Researcher: A leucine on a loop offers an exposed hydrophobic side chain at this site on our target, a bacterial RNA-binding S4 domain-containing protein.

The target sequence is: MNFTIEGEWIELCQLLKACNLCESGGAAKTLIQGGLVLVDGSVEQRRRKKIYPGQTVLCKDICITTK

The starting minibinder, 94 residues long, is: SRAERRRRASEAVLEMLSYLKITVNTVARAVERDPSISPRKLRRLRRQFRRIFRNHAREIEGDPNVSEEVKREARRKLREFGRRIDRAVDRRLQ

How do the two meet?

Modeller: Every structure and outcome here is a computed prediction, and nothing has been measured. That leucine is target Leu38, which lies against Thr23, Thr26 and Val27 of the binder's first helix. On the same helix, Tyr19, Leu20 and Ile22 meet target Lys60, Leu36 and Asp61, respectively. From the binder's second helix, Gln48, Phe49 and Ile52 cover target Val43 and Gln45, while His56 hydrogen-bonds to the backbone of target Gly34. This design is the initial baseline.

Researcher: What does T26S do?

Modeller: It makes a poorer predicted binder. Binder Thr26 rests against target Leu38 and Leu58, whereas serine only grazes target Leu58 and Asp61. Other contacts rearrange, and those with target Gln45 are lost. Threonine's methyl group probably helps fill the space beside the leucines.

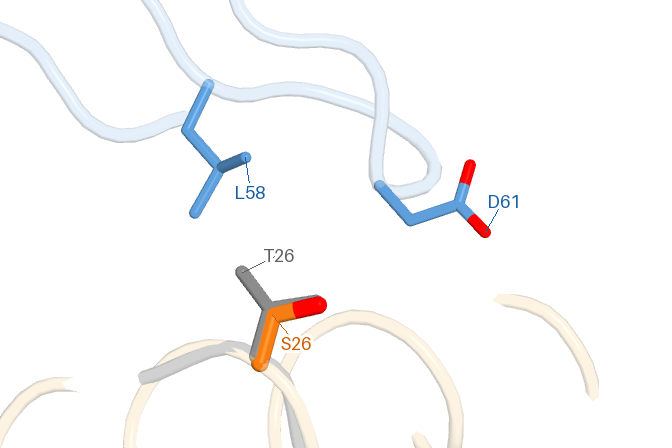
T26S near target Leu58 and Asp61, with the old binder overlaid on the new pose, the old side chain gray, the new one orange and target residues blue. In every panel, a dashed line is a polar contact in that particular model; the text counts only contacts that most of the models share.

Researcher: And L20V, on the same helix?

Modeller: It scores about level with the baseline, which stays. Valine keeps leucine's contact with target Leu36, but the pose shifts, adding contact with target Leu31 and giving up some with target Leu38. A smaller hydrophobic side chain seems adequate.

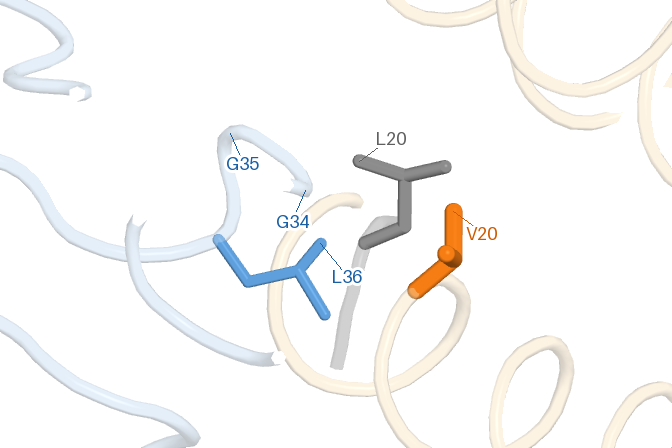
L20V beside target Gly34, Gly35 and Leu36.

Researcher: What about L20D?

Modeller: That design scores far below the baseline. Where leucine met target Leu36, aspartate leaves the binder without a reliable placement. The likely cost is stripping water from a charge beside a hydrophobic side chain.

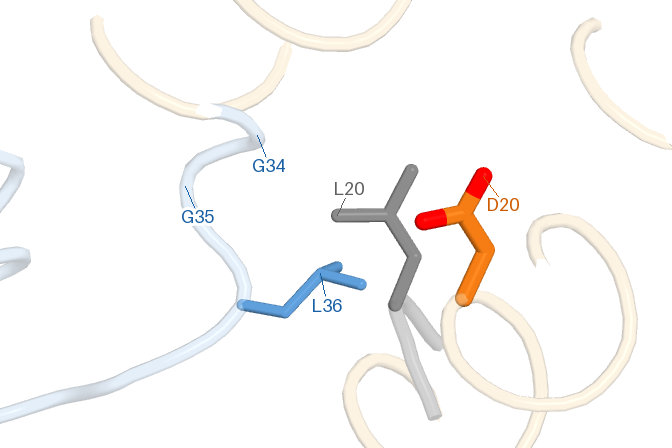
L20D with target Gly34, Gly35 and Leu36.

Researcher: How does M16E/Q48N fare?

Modeller: It is a much poorer predicted binder. Binder Met16 only brushes target Leu36, and glutamate brushes both that residue and target Thr30. On the second helix, asparagine loses the contacts binder Gln48 makes with target Val43 and Gln45. This design alone cannot separate the two effects.

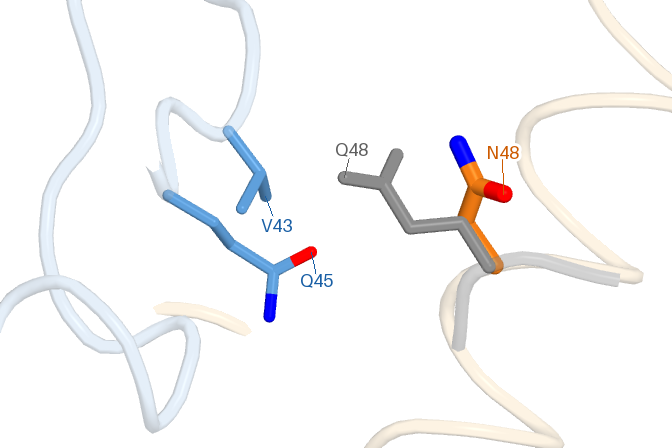
Q48N, from M16E/Q48N, with target Val43 and Gln45.

Researcher: What happens with L20M?

Modeller: Predicted binding is essentially unchanged, so leucine stays. Methionine still lies against target Leu36, and the pose shifts with the same exchange of contacts as for valine. The position appears to accept some variety in nonpolar shape.

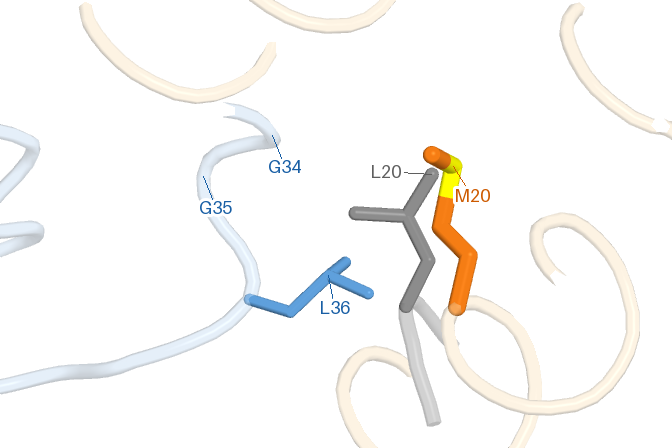
L20M next to target Gly34, Gly35 and Leu36.

Researcher: And I52H, on the second helix?

Modeller: It scores far below the baseline. Binder Ile52 leans on target Gln45, but with histidine no dependable pose emerges. A flat, polar ring may be a poor substitute for branched hydrocarbon here.

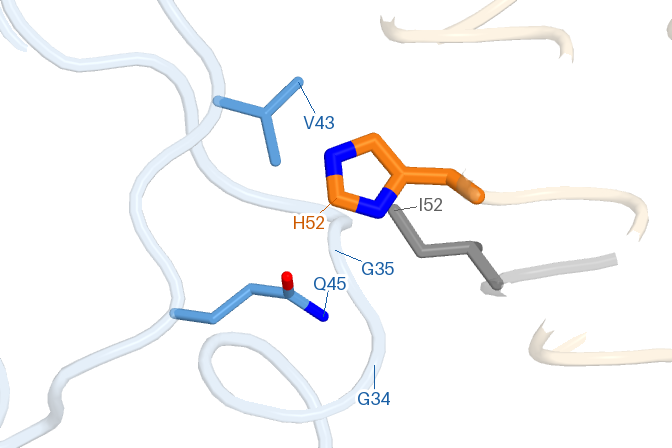
I52H with target Gly34, Gly35, Val43 and Gln45.

Researcher: What does Q48N do by itself?

Modeller: It roughly ties the baseline and is not kept. Asparagine again lets go of target Val43 and Gln45, but new contacts may compensate, including a hydrogen bond from binder Arg51 to target Gln45. The earlier double mutation's drop therefore points to M16E, alone or in combination.

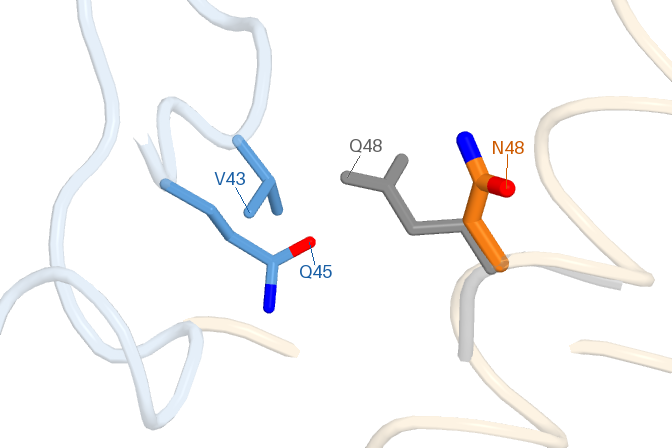
Q48N beside target Val43 and Gln45.

Researcher: How about Y19N, on the first helix?

Modeller: This is a better predicted binder and becomes the baseline. Asparagine keeps tyrosine's contact with target Lys60 and adds target Leu36, whose backbone now hydrogen-bonds to binder Thr23. Some packing on target Leu38 goes, as does the hydrogen bond to target Gln45. The smaller side chain may let the helix settle closer to the loop.

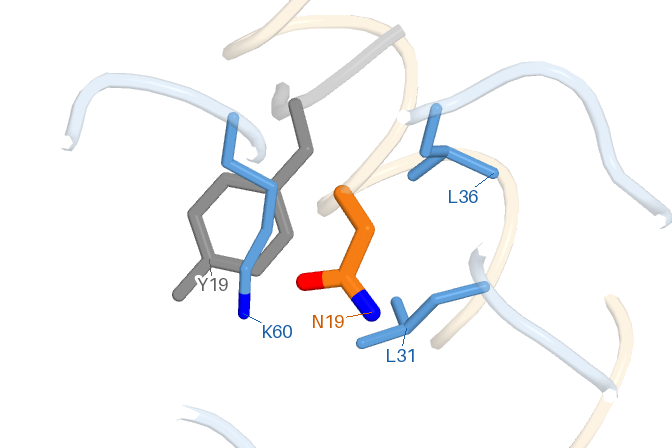
Y19N among target Leu31, Leu36 and Lys60.

Researcher: With that carried forward, what does K21R do?

Modeller: It scores much the same and is left out. Neither lysine nor arginine makes lasting contact with the target from this first-helix position, and the charge is preserved.

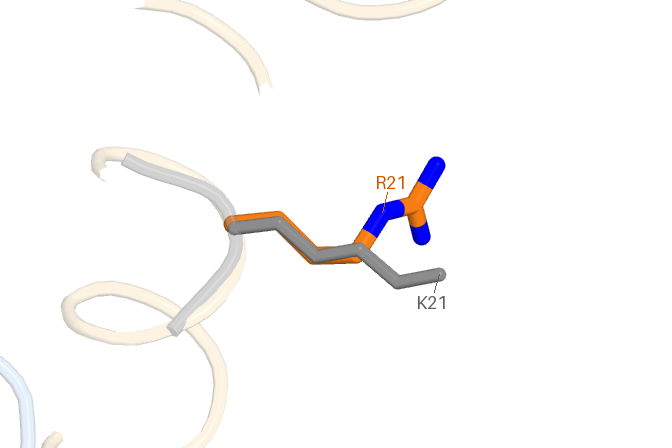
K21R, with no target residue near enough to be drawn.

Researcher: And F49W?

Modeller: The result is a far poorer predicted binder. Binder Phe49 sits against target Val43, whereas the tryptophan design has no convincing pose. The larger ring system probably does not fit.

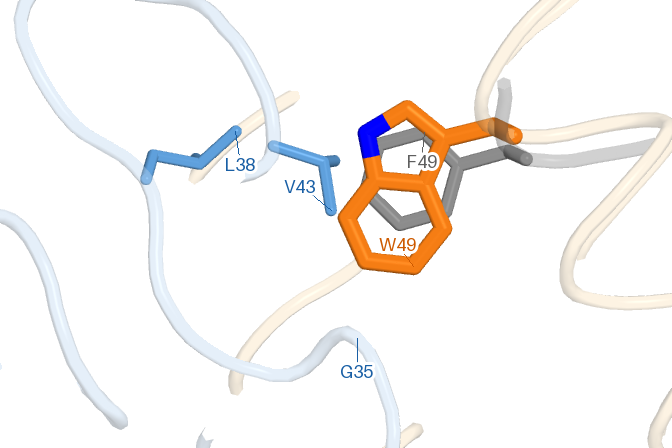
F49W with target Gly35, Leu38 and Val43.

Researcher: What about K41S, on the second helix?

Modeller: It comes out about even, and the baseline stands. Serine loses the hydrogen bond from binder Lys41 to the backbone of target Asp40, while binder Gln48 gains one to target Ser42. The lysine's bond seems dispensable or replaceable.

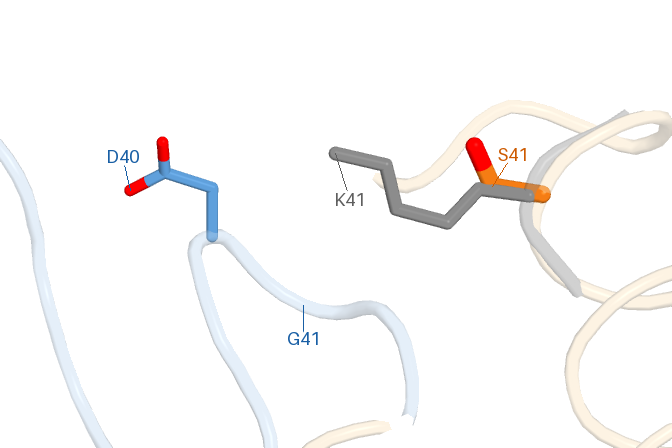
K41S near target Asp40 and Gly41.

Researcher: How does L20E compare?

Modeller: It falls far below the baseline. Leucine's packing against target Leu36 gives way to an uncertain pose. As with aspartate, negative charge seems unwelcome here, even on a longer side chain.

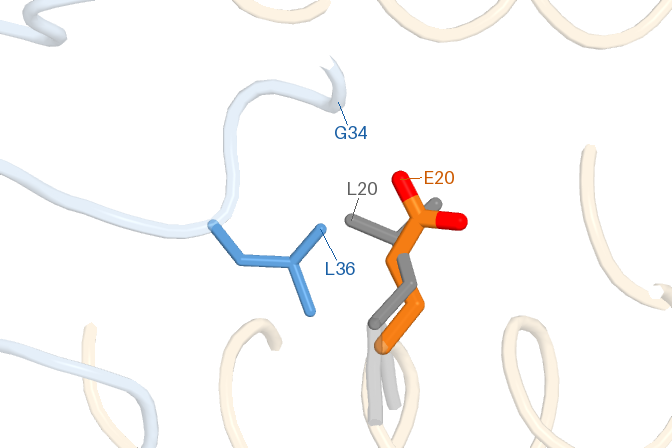
L20E overlaid on the earlier pose, with target Gly34 and Leu36.

Researcher: What does T23V/A30K do on the first helix?

Modeller: It scores above the baseline and replaces it. Binder Val23 gives up threonine's hydrogen bond but touches both target Leu36 and Leu38, as suits a nonpolar side chain. Binder Lys30 reaches target Gly41 and hydrogen-bonds to target Ser42, where alanine had no stable contact. The pose shifts, restoring the bond from binder Gln48 to target Gln45 and taking binder Asn19 off target Leu36. Either mutation, or both, could supply the gain.

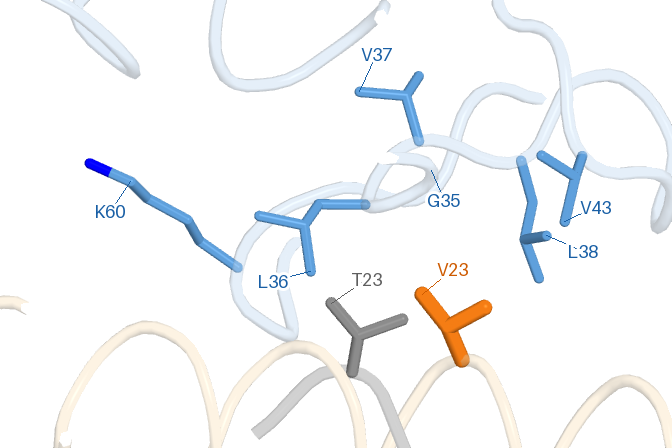
T23V with target Gly35, Leu36, Val37, Leu38, Val43 and Lys60.

Researcher: From there, what about L20Y/F49W?

Modeller: That is a much poorer predicted binder. The original side chains meet target Leu36 and Val43, and with both enlarged the binder cannot be placed with confidence. F49W was already damaging alone, so tyrosine's own effect is unknown.

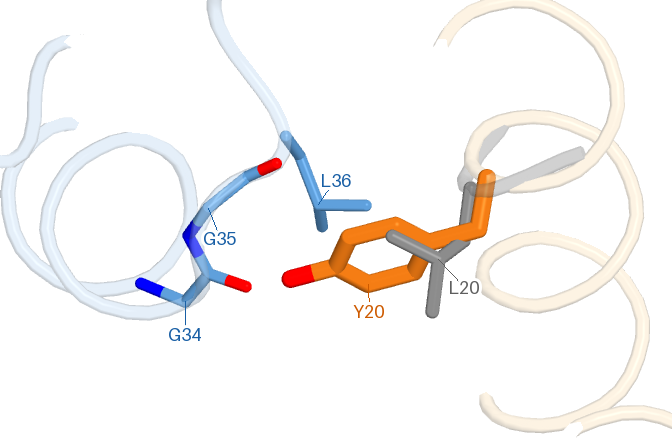
L20Y overlaid on the earlier pose, with target Gly34, Gly35 and Leu36.

Researcher: And V27A/Q48V?

Modeller: The pair scores far below the baseline. Binder Ala27 no longer reaches target Leu38. Binder Val48 loses glutamine's packing on target Val43 and its hydrogen bond to target Gln45, which it only skims. Thinning the contacts of both helices may explain the drop, though the shares are unclear.

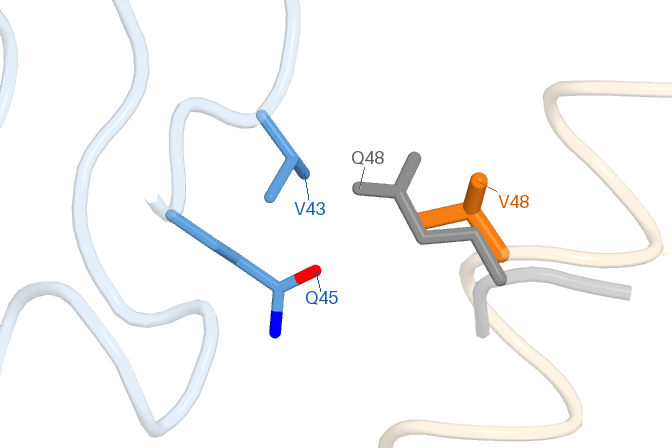
Q48V beside target Val43 and Gln45.

Researcher: How does K30R/F49Y turn out?

Modeller: It is a poorer predicted binder. Arginine keeps lysine's contacts with target Gly41 and Ser42, and tyrosine keeps phenylalanine's with target Val43. The contacts do not explain the decline or say which mutation causes it.

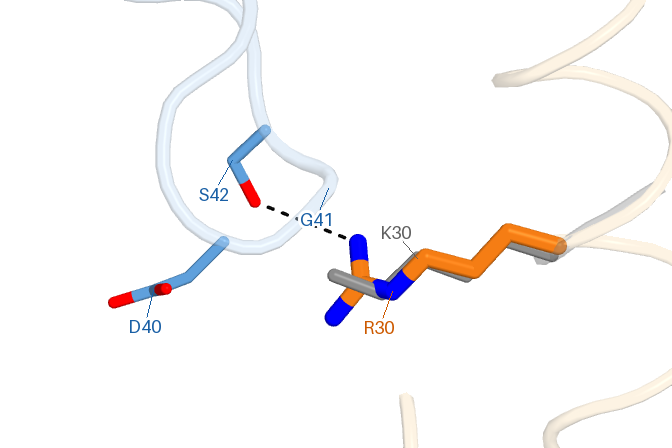
K30R near target Asp40, Gly41 and Ser42.

Researcher: What about N19D/V27F?

Modeller: This design lands far below the baseline. Binder Asp19 touches target Lys60 as asparagine does, but binder Phe27 trades valine's packing on target Leu38 for glancing contact there and at target Gly41. The ring may be too bulky, although the new charge could also contribute.

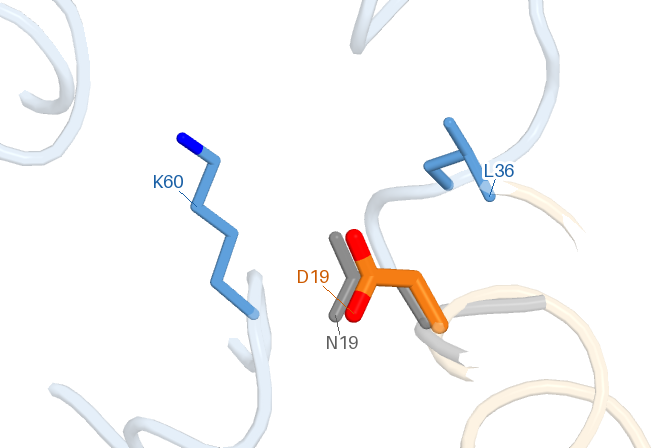
N19D with target Leu36 and Lys60.

Researcher: And I52N?

Modeller: It gives a far poorer predicted binder. In this baseline, binder Ile52 lies against target Gly35 and Gln45, and asparagine leaves no trustworthy pose. Together with histidine, that suggests the position needs nonpolar packing.

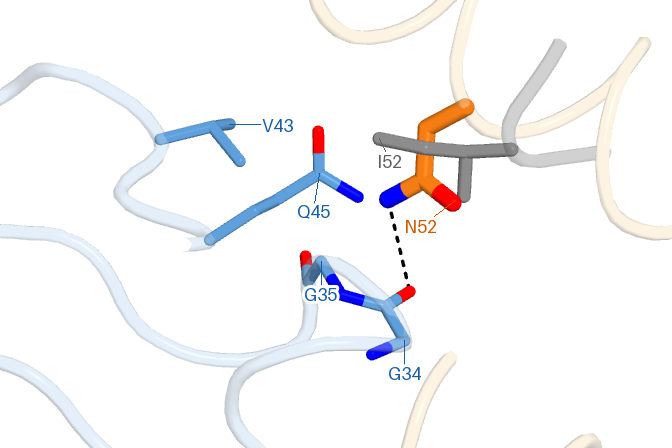
I52N among target Gly34, Gly35, Val43 and Gln45.

Researcher: Which design is best overall?

Modeller: The one carrying Y19N/T23V/A30K, a far better predicted binder than the start, with a confidently modelled interface.

Its sequence is: SRAERRRRASEAVLEMLSNLKIVVNTVARKVERDPSISPRKLRRLRRQFRRIFRNHAREIEGDPNVSEEVKREARRKLREFGRRIDRAVDRRLQ

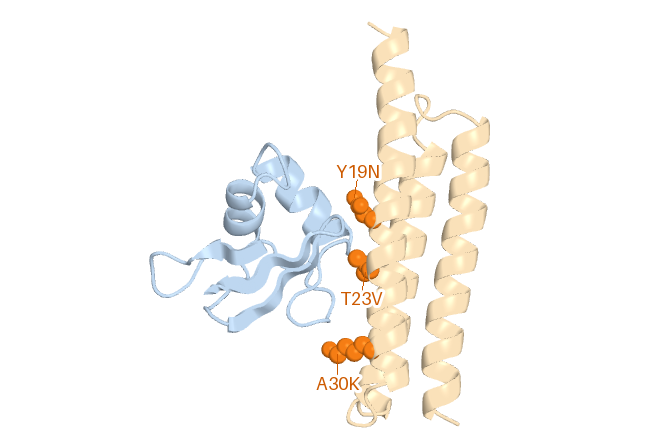
The whole final complex, with the target pale blue, the binder pale orange and the side chains changed by Y19N/T23V/A30K as orange spheres.

Researcher: What does this target want from a binder?

Modeller: The predictions favor compact, largely nonpolar side chains over target Leu36, Leu38 and Leu58. On the binder's first helix, that means Met16, leucine, valine or methionine at position 20, then Val23, Thr26 and Val27. Around them, binder Asn19 is preferred to tyrosine beside target Lys60, binder Ile22 meets target Asp61, and binder Lys30 reaches target Ser42, though K30 and V23 show their benefit only as a jointly tested pair.

On the second helix, the predictions favor binder Phe49 against target Val43 and binder Ile52 against target Gly35 and Gln45. Binder His56 holds target Gly34 but is never varied, while binder positions 21, 41 and 48 each tolerate the single mutation tried.

They disfavor acidic residues at binder position 20 and probably 16, polar residues at 52, tryptophan at 49 and serine at 26. Shrinking or enlarging binder Val27 also looks risky, although that evidence comes only from paired mutations.